# Maturing a Nanobody Against a Carrier Domain, One Candidate at a Time

Target, a carrier domain-containing protein from Streptomyces: MSMPVETTAEAVHELIRAELVDLGIPRETIAPDTKFDTMEIDSLDVADLMTTIKRQYGVDIRRAELADVTIGELVDRIVSSTSC

Starting nanobody: QVQLVESGGGLVQAGDSLRLSCAASGRIFSNHPMAWFRQAPGKEREFVAAILPYSGSTYYADSVRGRFTISKDNAKNTVNLRMNSLKSEDTAIYYCAARKLVDFSGYYSASEVAYWGQGTQVTVSS

Folding the sequences together gives this model.
């Protein structure tokens, strides 16, 4: 178990952005108001992202829950789930 | 200790506007959805509006949509409710609330609130 990690919205957003860039999404298109469903990534890539989120933050989010959800709203969900 | 402190309530006439404010700790303000609920005499607390801390996404009960506006001031760690076109049925104690979790549906039940303020009375006379 690594050191306690402070979970801030900025840190969560940057983790998601880095993963999406690695998947080929242009960095400039990744904004808090970007809807997840508008990005051109396949279901395997989404599963990998959700696995990374679960590993890093302990938060389970299913792909079906992301319909009509923005990146910023996903960040809000992760932060609220990890707050004591 | 967590404190949510409401202000701005009062007596107004139907058709008037009023602005409520809620001061929250920085940790709560940054990490939780902030919301307003209200309770009219003899009724249960009902959801009014919510705002998410990072995205800024807002949600409104149908009864207030188009008349009320929730906003936040990150410099002051405050959440505000601008209430326009007030009606007598808006008379209630208004409570600031911080919710544990984000619900993607946008509807927030009072049963899932982590912290409540003490409330501020809004009275709208006809």

Carrier domains ferry chemical intermediates between enzymes. The site lies mostly on helices of the target. It mixes acidic residues (Glu65, Glu73, Asp76) and Arg77 with greasy ones (Leu66, Leu74, Val75, Val79) and a run of serines (Ser80, Ser81, Ser83). The nanobody meets it with its three binding loops, CDR1, CDR2 and CDR3, and its residues are numbered sequentially along the chain.

The structures are computed models, and each effect reported here rests on how a structure prediction model rated the interface; nothing was measured. Each candidate was compared with the baseline, the best design so far, and replaced it only if it was predicted to be better.

## 1. Pro53Val

The first candidate carried Pro53Val in CDR2, and it came out behind in the prediction. In the baseline, Pro53 rested against the target's Asp76. Val53 instead made a hydrogen bond to Asp76 through its backbone, and Val102 gained one to Arg77. The added bonds evidently did not make up for the lost proline contact. The starting design stayed the baseline.

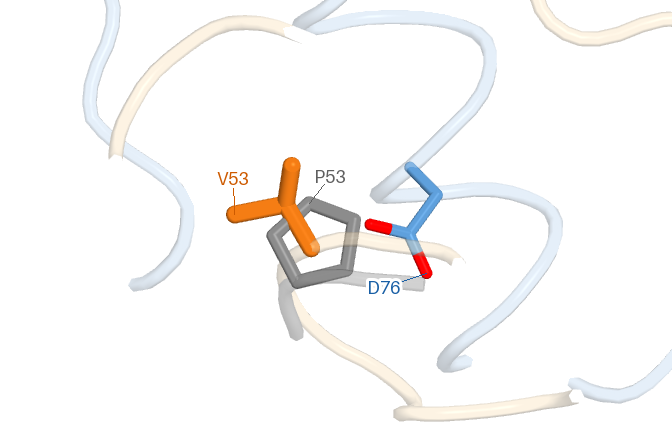
Close-up of Pro53Val beside target residue Asp76, with the old side chain in gray, the new one in orange and the target in blue. Each close-up shows one of several predicted models, with close polar atoms joined by dashes; the text goes by what most predictions agree on, which may be fewer bonds.

## 2. Asn31Tyr + Tyr54His

This candidate paired Asn31Tyr in CDR1 with Tyr54His in CDR2, and the pair was predicted to be severely damaging. Tyr54 had been a hub, touching Ala9, His13, Pro32, Gly72 and Val75 and hydrogen-bonding to His13, with a backbone bond to Asp76. Asn31 touched Val79. Neither new residue was placed reliably by the model. Histidine's smaller ring may fill the Tyr54 pocket poorly, but the two mutations cannot be separated. The baseline was unchanged.

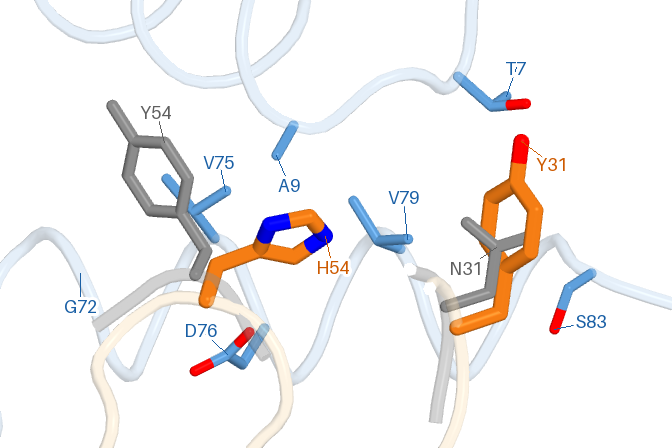
Close-up of Asn31Tyr and Tyr54His with target residues Thr7, Ala9, Gly72, Val75, Asp76, Val79 and Ser83.

## 3. Ser57Asp + Tyr59Trp

Here Ser57Asp and Tyr59Trp, both in CDR2, were combined, and predicted binding was greatly reduced. Ser57 had hydrogen-bonded to Glu73 and lain against it. Asp57 stayed close but lost that bond, and Ser55 lost its own contact with Glu73. Residue 59 made only marginal contact with Glu73 before and after. The likely problem is repulsion between two acidic side chains, though Tyr59Trp was not tested alone. The baseline stood.

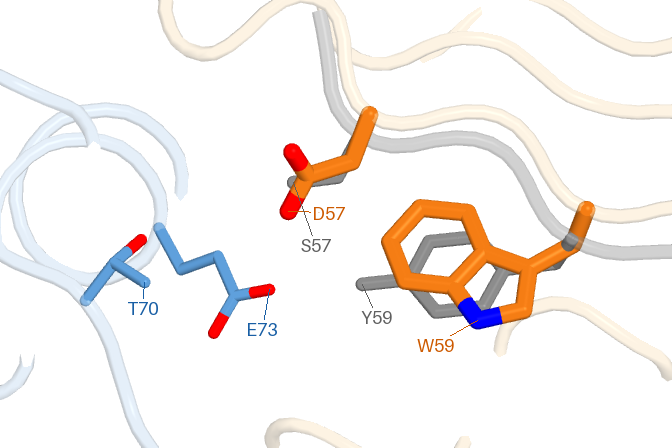
Close-up of Ser57Asp and Tyr59Trp with target residues Thr70 and Glu73.

## 4. Arg27Trp + Ser55Gly

With Arg27Trp in CDR1 and Ser55Gly in CDR2, this candidate underperformed in silico by a wide margin. Arg27 had no lasting contact with the target. Ser55 touched Gly72 and Glu73 and hydrogen-bonded to Asp76 through both backbone and side chain. The model gave no dependable placement for either new residue. Glycine has no side chain to bond with, which may have contributed, but the shares are unknown. The baseline was kept.

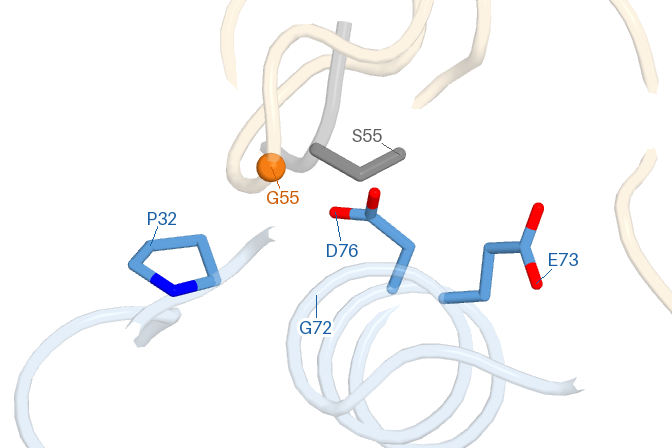
Close-up of Ser55Gly with target residues Pro32, Gly72, Glu73 and Asp76.

## 5. Ser55His

Ser55His, a single mutation in CDR2, was expected to reduce affinity strongly. His55 gained hydrogen bonds to Asp33 and Thr70 and kept its neighbours Gly72 and Glu73, along with the backbone bond to Asp76. It lost the side-chain bond to Asp76. Around it, Ser57 left Glu73, Val102 left Asp76, and Leu101 moved from Ser81 towards Asp76, Arg77 and Ser80. Histidine is probably too bulky here, so that its new bonds came at the neighbours' expense. The baseline did not change.

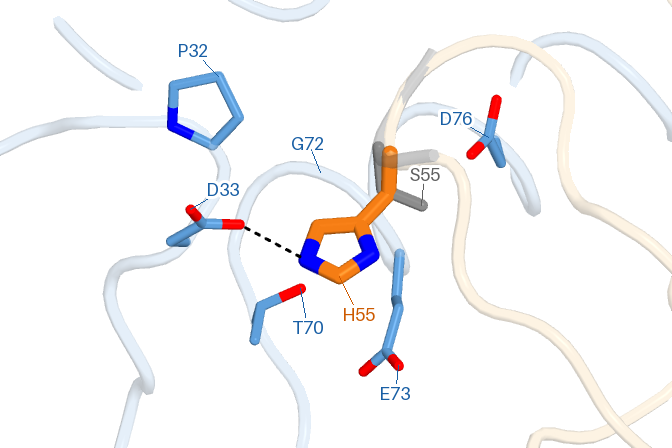
Close-up of Ser55His with target residues Pro32, Asp33, Thr70, Gly72, Glu73 and Asp76.

## 6. Ser57Thr

Ser57Thr in CDR2 came out ahead in the prediction. Thr57 kept both the hydrogen bond to Glu73 and the contact with it, so the listed contacts do not show where the gain arose. One plausible reading is that threonine retains serine's hydroxyl while adding a methyl group. This candidate became the new baseline.

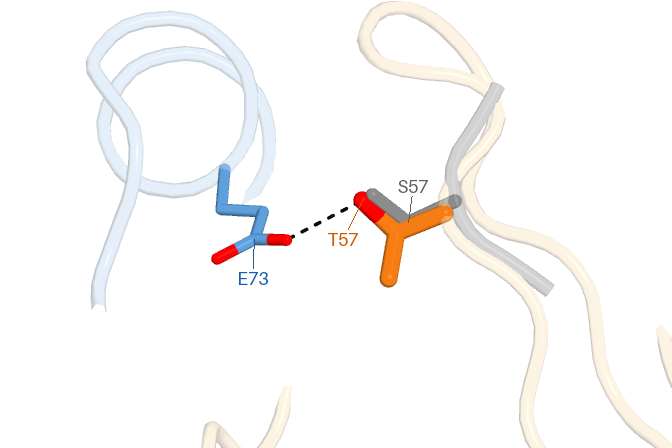
Close-up of Ser57Thr beside target residue Glu73.

## 7. Asn31Trp + Leu52Phe

Asn31Trp in CDR1 and Leu52Phe in CDR2 were tried together on the new baseline, and the pair was predicted to be damaging. Asn31 now touched Val79 and Ser83 and hydrogen-bonded to Ser83. Trp31 held both contacts but lost the bond. Phe52 made only slight contact with Asp76, where Leu52 had sat firmly, while Leu101 gained contact with Ser80. Either loss could matter, and the pair does not say which. The Thr57 design remained the baseline.

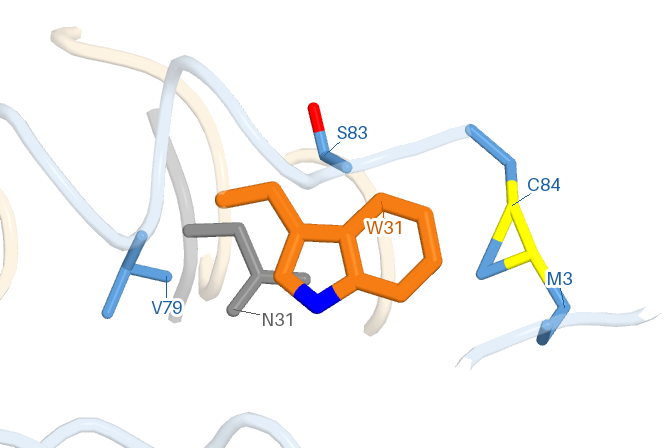
Close-up of Asn31Trp with target residues Met3, Val79, Ser83 and Cys84.

## 8. Pro53Ala

Pro53Ala in CDR2 underperformed in silico. As with valine earlier, the contact with Asp76 gave way to a backbone hydrogen bond to the same residue. Two different replacements now shared that exchange and a poorer prediction, which suggests that proline's own surface is useful here. The baseline held.

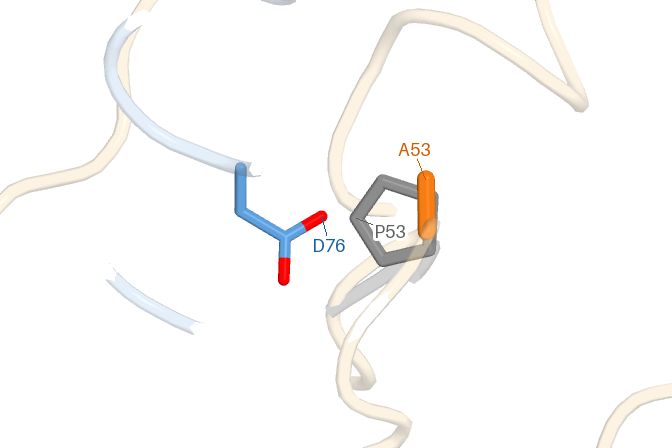
Close-up of Pro53Ala beside target residue Asp76.

## 9. Lys100Arg + Leu101Tyr

This candidate joined Lys100Arg and Leu101Tyr, neighbours in CDR3, and predicted binding was essentially unchanged. Arg100 settled against Cys84, where Lys100 had only grazed Ser80, Ser83 and Cys84. Tyr101 made lighter contact than Leu101, which had rested on Ser81. A small gain and a small loss may have cancelled out. With no improvement, the baseline stayed.

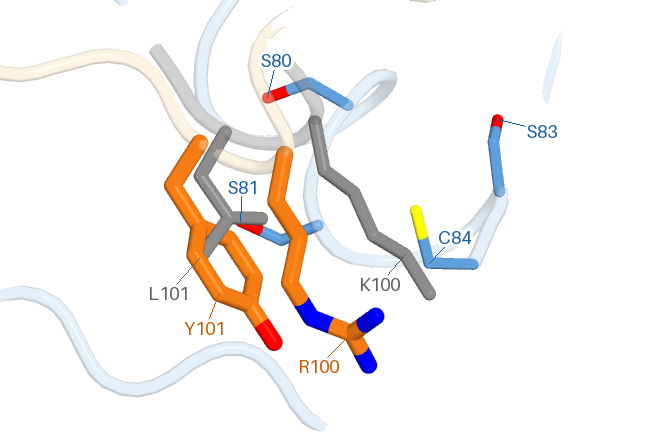
Close-up of Lys100Arg and Leu101Tyr with target residues Ser80, Ser81, Ser83 and Cys84.

## 10. Val102Tyr + Phe104Leu

Val102Tyr and Phe104Leu, both in CDR3, were predicted to be highly damaging together. Val102 had touched Asp76 and Arg77 and bonded to Ser80 through its backbone. Phe104 had covered Glu65, Val69, Glu73, Leu74 and Arg77. Neither replacement was confidently placed. Tyrosine may be too large for valine's spot, but this pair cannot settle that. The baseline was retained.

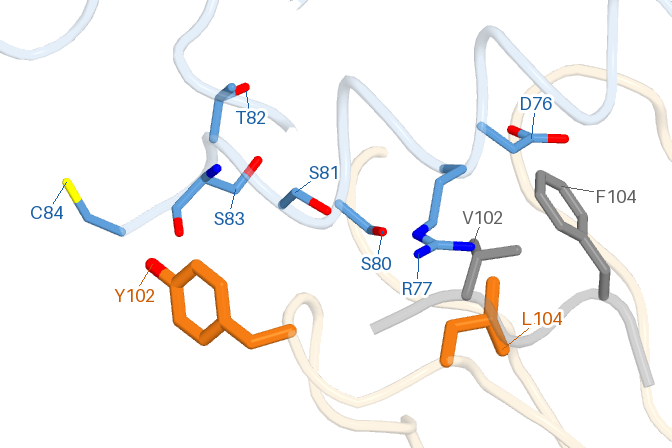
Close-up of Val102Tyr and Phe104Leu, laid onto the earlier design's pose, with target residues Asp76, Arg77, Ser80, Ser81, Thr82, Ser83 and Cys84.

## 11. Thr57Leu

Thr57Leu in CDR2 was expected to reduce affinity sharply. Leu57 still lay against Glu73 but lost the hydrogen bond to it. Elsewhere, Asn31 lost its bond to Ser83 and Ser55 its contact with Glu73. Leucine cannot hydrogen-bond through its side chain, so an acidic partner was probably left unsatisfied. Thr57 stayed in the baseline.

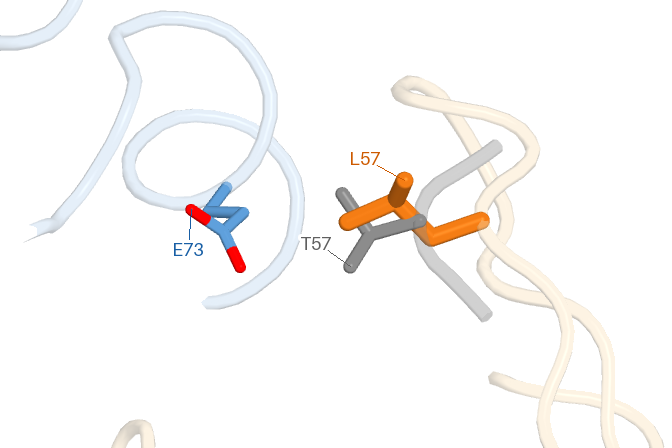
Close-up of Thr57Leu beside target residue Glu73.

## 12. Ser55Asp + Phe104Asn

Ser55Asp in CDR2 and Phe104Asn in CDR3 came out far behind in the prediction. Ser55 had contacted Gly72, Glu73 and Asp76, and Phe104 its broad patch around Glu73 and Leu74. The model settled on no trustworthy position for either new residue. An acid near Glu73 and Asp76, and a small polar group in place of an aromatic ring, both look unfavourable, but their effects are entangled. The baseline was unaltered.

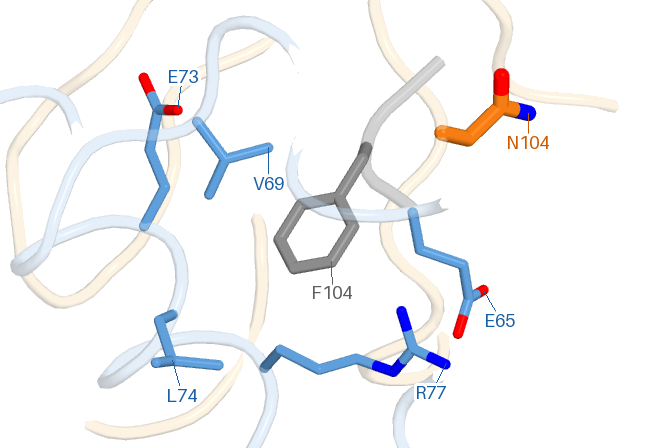
Close-up of Phe104Asn, laid onto the earlier design's pose, with target residues Glu65, Val69, Glu73, Leu74 and Arg77.

## 13. Asn31Val + Gly56Val

Asn31Val in CDR1 and Gly56Val in CDR2 were together predicted to be advantageous. The contacts do not explain it: Val31 kept Val79 but lost both the touch and the hydrogen bond to Ser83, and residue 56 had no steady target contact before or after. Neither mutation can be credited alone. The pair was carried into a new baseline.

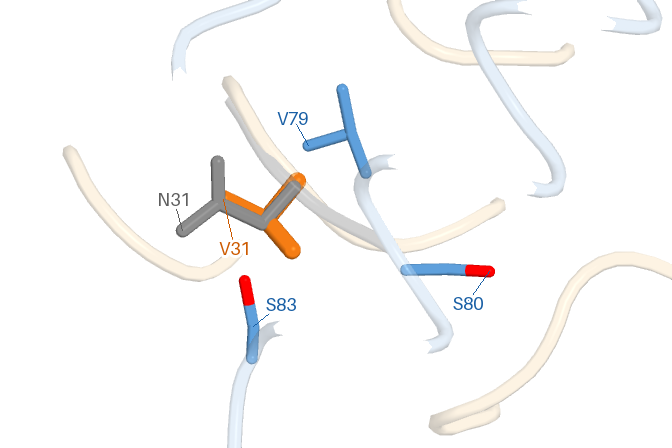
Close-up of Asn31Val with target residues Val79, Ser80 and Ser83.

## 14. Lys100Val + Leu101Ala

Lys100Val and Leu101Ala in CDR3 gave a candidate with reduced predicted binding. Val100, like Lys100, only brushed Ser80. Ala101 reached Ser80 and Ser81 weakly, whereas Leu101 had rested on Ser81. Leu52 gained contact with Asp76 and Val102 lost Ser80. Alanine's small size may be part of the cause. The baseline remained in place.

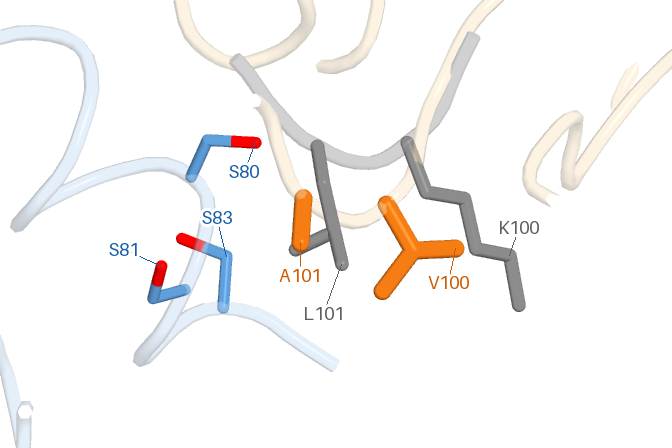
Close-up of Lys100Val and Leu101Ala with target residues Ser80, Ser81 and Ser83.

## 15. Leu101Thr

Leu101Thr alone, in CDR3, was predicted to be tolerated, with no clear change. Thr101 made faint contact with Ser80 and Ser81. Leu52 gained Asp76 and Val102 lost Ser80, exactly as in the previous candidate, so those shifts alone do not account for its poorer result. The baseline was not replaced.

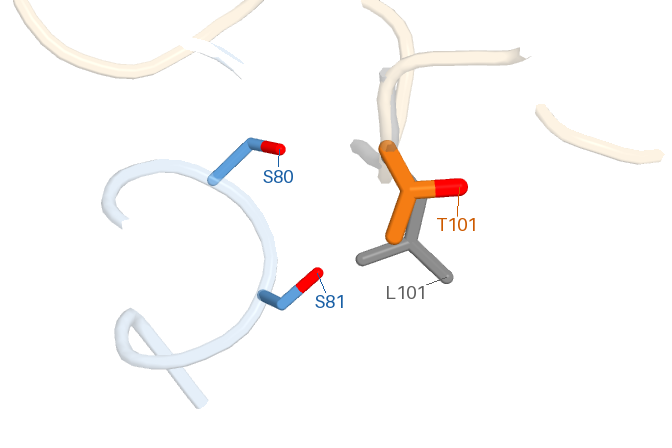
Close-up of Leu101Thr with target residues Ser80 and Ser81.

## 16. Ile28Val

For Ile28Val in CDR1, predicted binding was about the same. Neither side chain had a steady contact with the target, which fits a neutral result for so similar a swap. The baseline carried on.

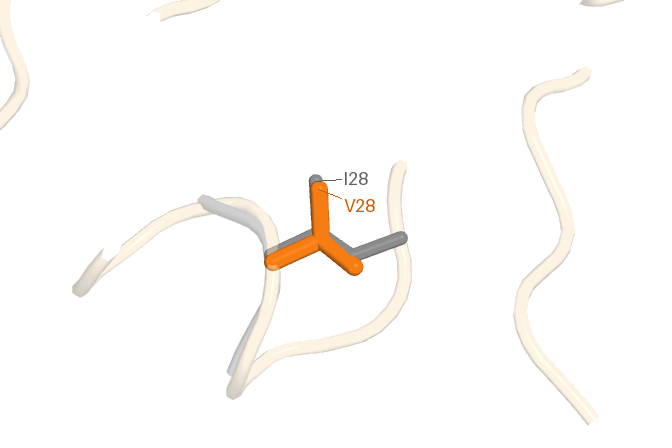
Close-up of Ile28Val, with no target residue near enough to be drawn.

## 17. Leu52His

Leu52His in CDR2 was predicted to be strongly damaging. Leu52 had only light contact with Glu73 and Asp76, and His52 kept just the latter. The larger changes lay nearby: Thr57 lost its contact with Glu73, Val102 left Asp76 and Arg77, and Leu101 moved onto them. Swapping a greasy side chain for a polar ring seems to have unsettled the surrounding loops. The baseline was untouched.

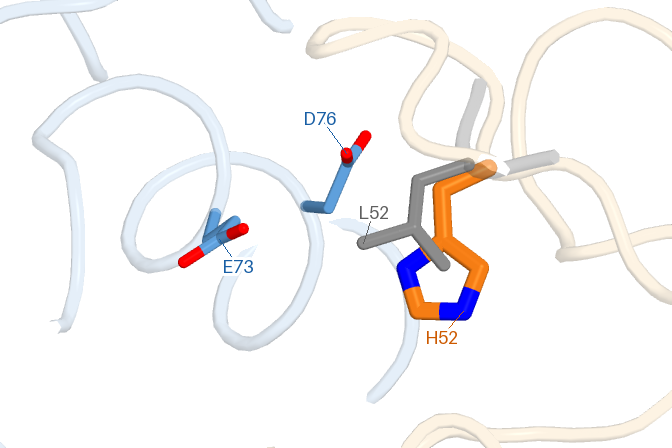
Close-up of Leu52His with target residues Glu73 and Asp76.

## 18. Arg99Met + Leu101Thr

Arg99Met and Leu101Thr, both in CDR3, outperformed the baseline in silico as a pair. Thr101 now hydrogen-bonded to Ser80 and Ser81, and Leu52 settled on Glu73 and Asp76, while Val102 lost Ser80. Residue 99 had no steady contact either way. Since Leu101Thr alone had been neutral, the gain seems to need Arg99Met, alone or in combination. This candidate became the baseline.

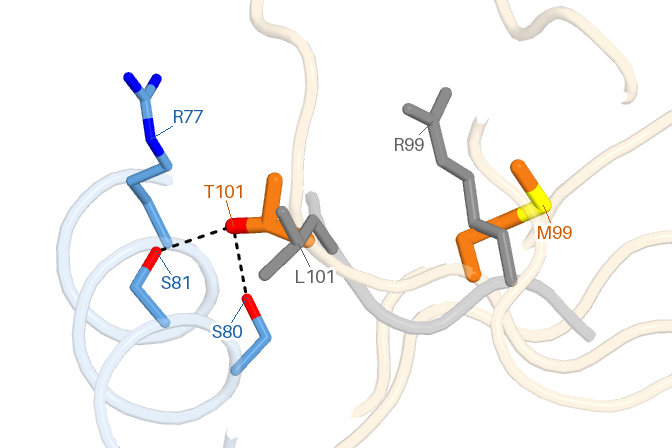
Close-up of Arg99Met and Leu101Thr with target residues Arg77, Ser80 and Ser81.

## 19. Phe104Leu

Phe104Leu in CDR3, now on its own, was predicted to be damaging. Leu104 kept Glu65, Val69, Glu73 and Arg77 but lost Leu66 and Leu74. Val102 gained Ser80, yet Leu52 lost Glu73 and Tyr54 lost His13. Leucine, smaller and not aromatic, probably covers this patch less fully. The baseline from the Arg99Met + Leu101Thr candidate stood.

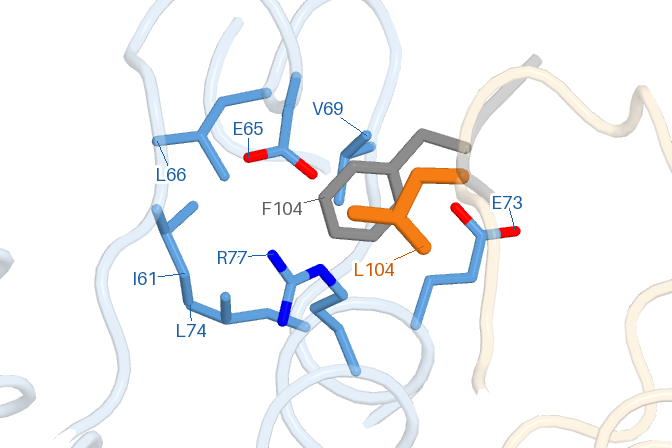
Close-up of Phe104Leu with target residues Ile61, Glu65, Leu66, Val69, Glu73, Leu74 and Arg77.

## The best design

The best design overall carried Asn31Val, Gly56Val, Ser57Thr, Arg99Met and Leu101Thr, and its predicted binding was far better than that of the start.

Final design: QVQLVESGGGLVQAGDSLRLSCAASGRIFSVHPMAWFRQAPGKEREFVAAILPYSVTTYYADSVRGRFTISKDNAKNTVNLRMNSLKSEDTAIYYCAAMKTVDFSGYYSASEVAYWGQGTQVTVSS

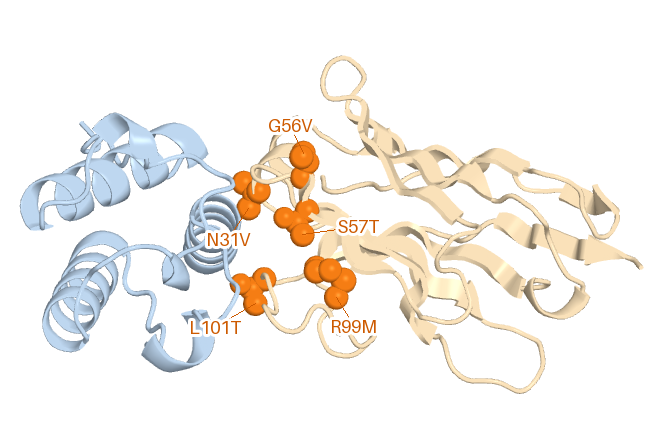
The whole final complex, with the target in pale blue, the binder in pale orange and the side chains that differ from the start as orange spheres.

## What this target wants from a binder

The predictions favored a CDR2 that meets Glu73 and Asp76 with small, uncharged, hydrogen-bonding side chains. Position 57 wanted a hydroxyl: threonine beat serine, and leucine failed badly. Position 55 favored serine; histidine alone was strongly unfavorable, and glycine and aspartate failed in pairs. Proline at 53 outdid valine and alanine, and leucine at 52 outdid histidine, with phenylalanine doubtful because it was tested only in a pair. Tyr54 made the widest CDR2 contacts and is best kept, although its one replacement was also paired.

In CDR3, position 104 favored a large aromatic side chain over leucine. Val102 looks worth keeping, on weaker evidence. Position 101 was more forgiving, and threonine there helped only alongside Arg99Met. In CDR1, valine at 31 did well with Gly56Val, while tyrosine and tryptophan appeared only in losing pairs.

The predictions advise against acidic side chains facing Glu73 and Asp76, bulk at position 55, and trimming the ring at 104. They also warn that a new hydrogen bond is no guarantee of a gain if it disturbs contacts already in place.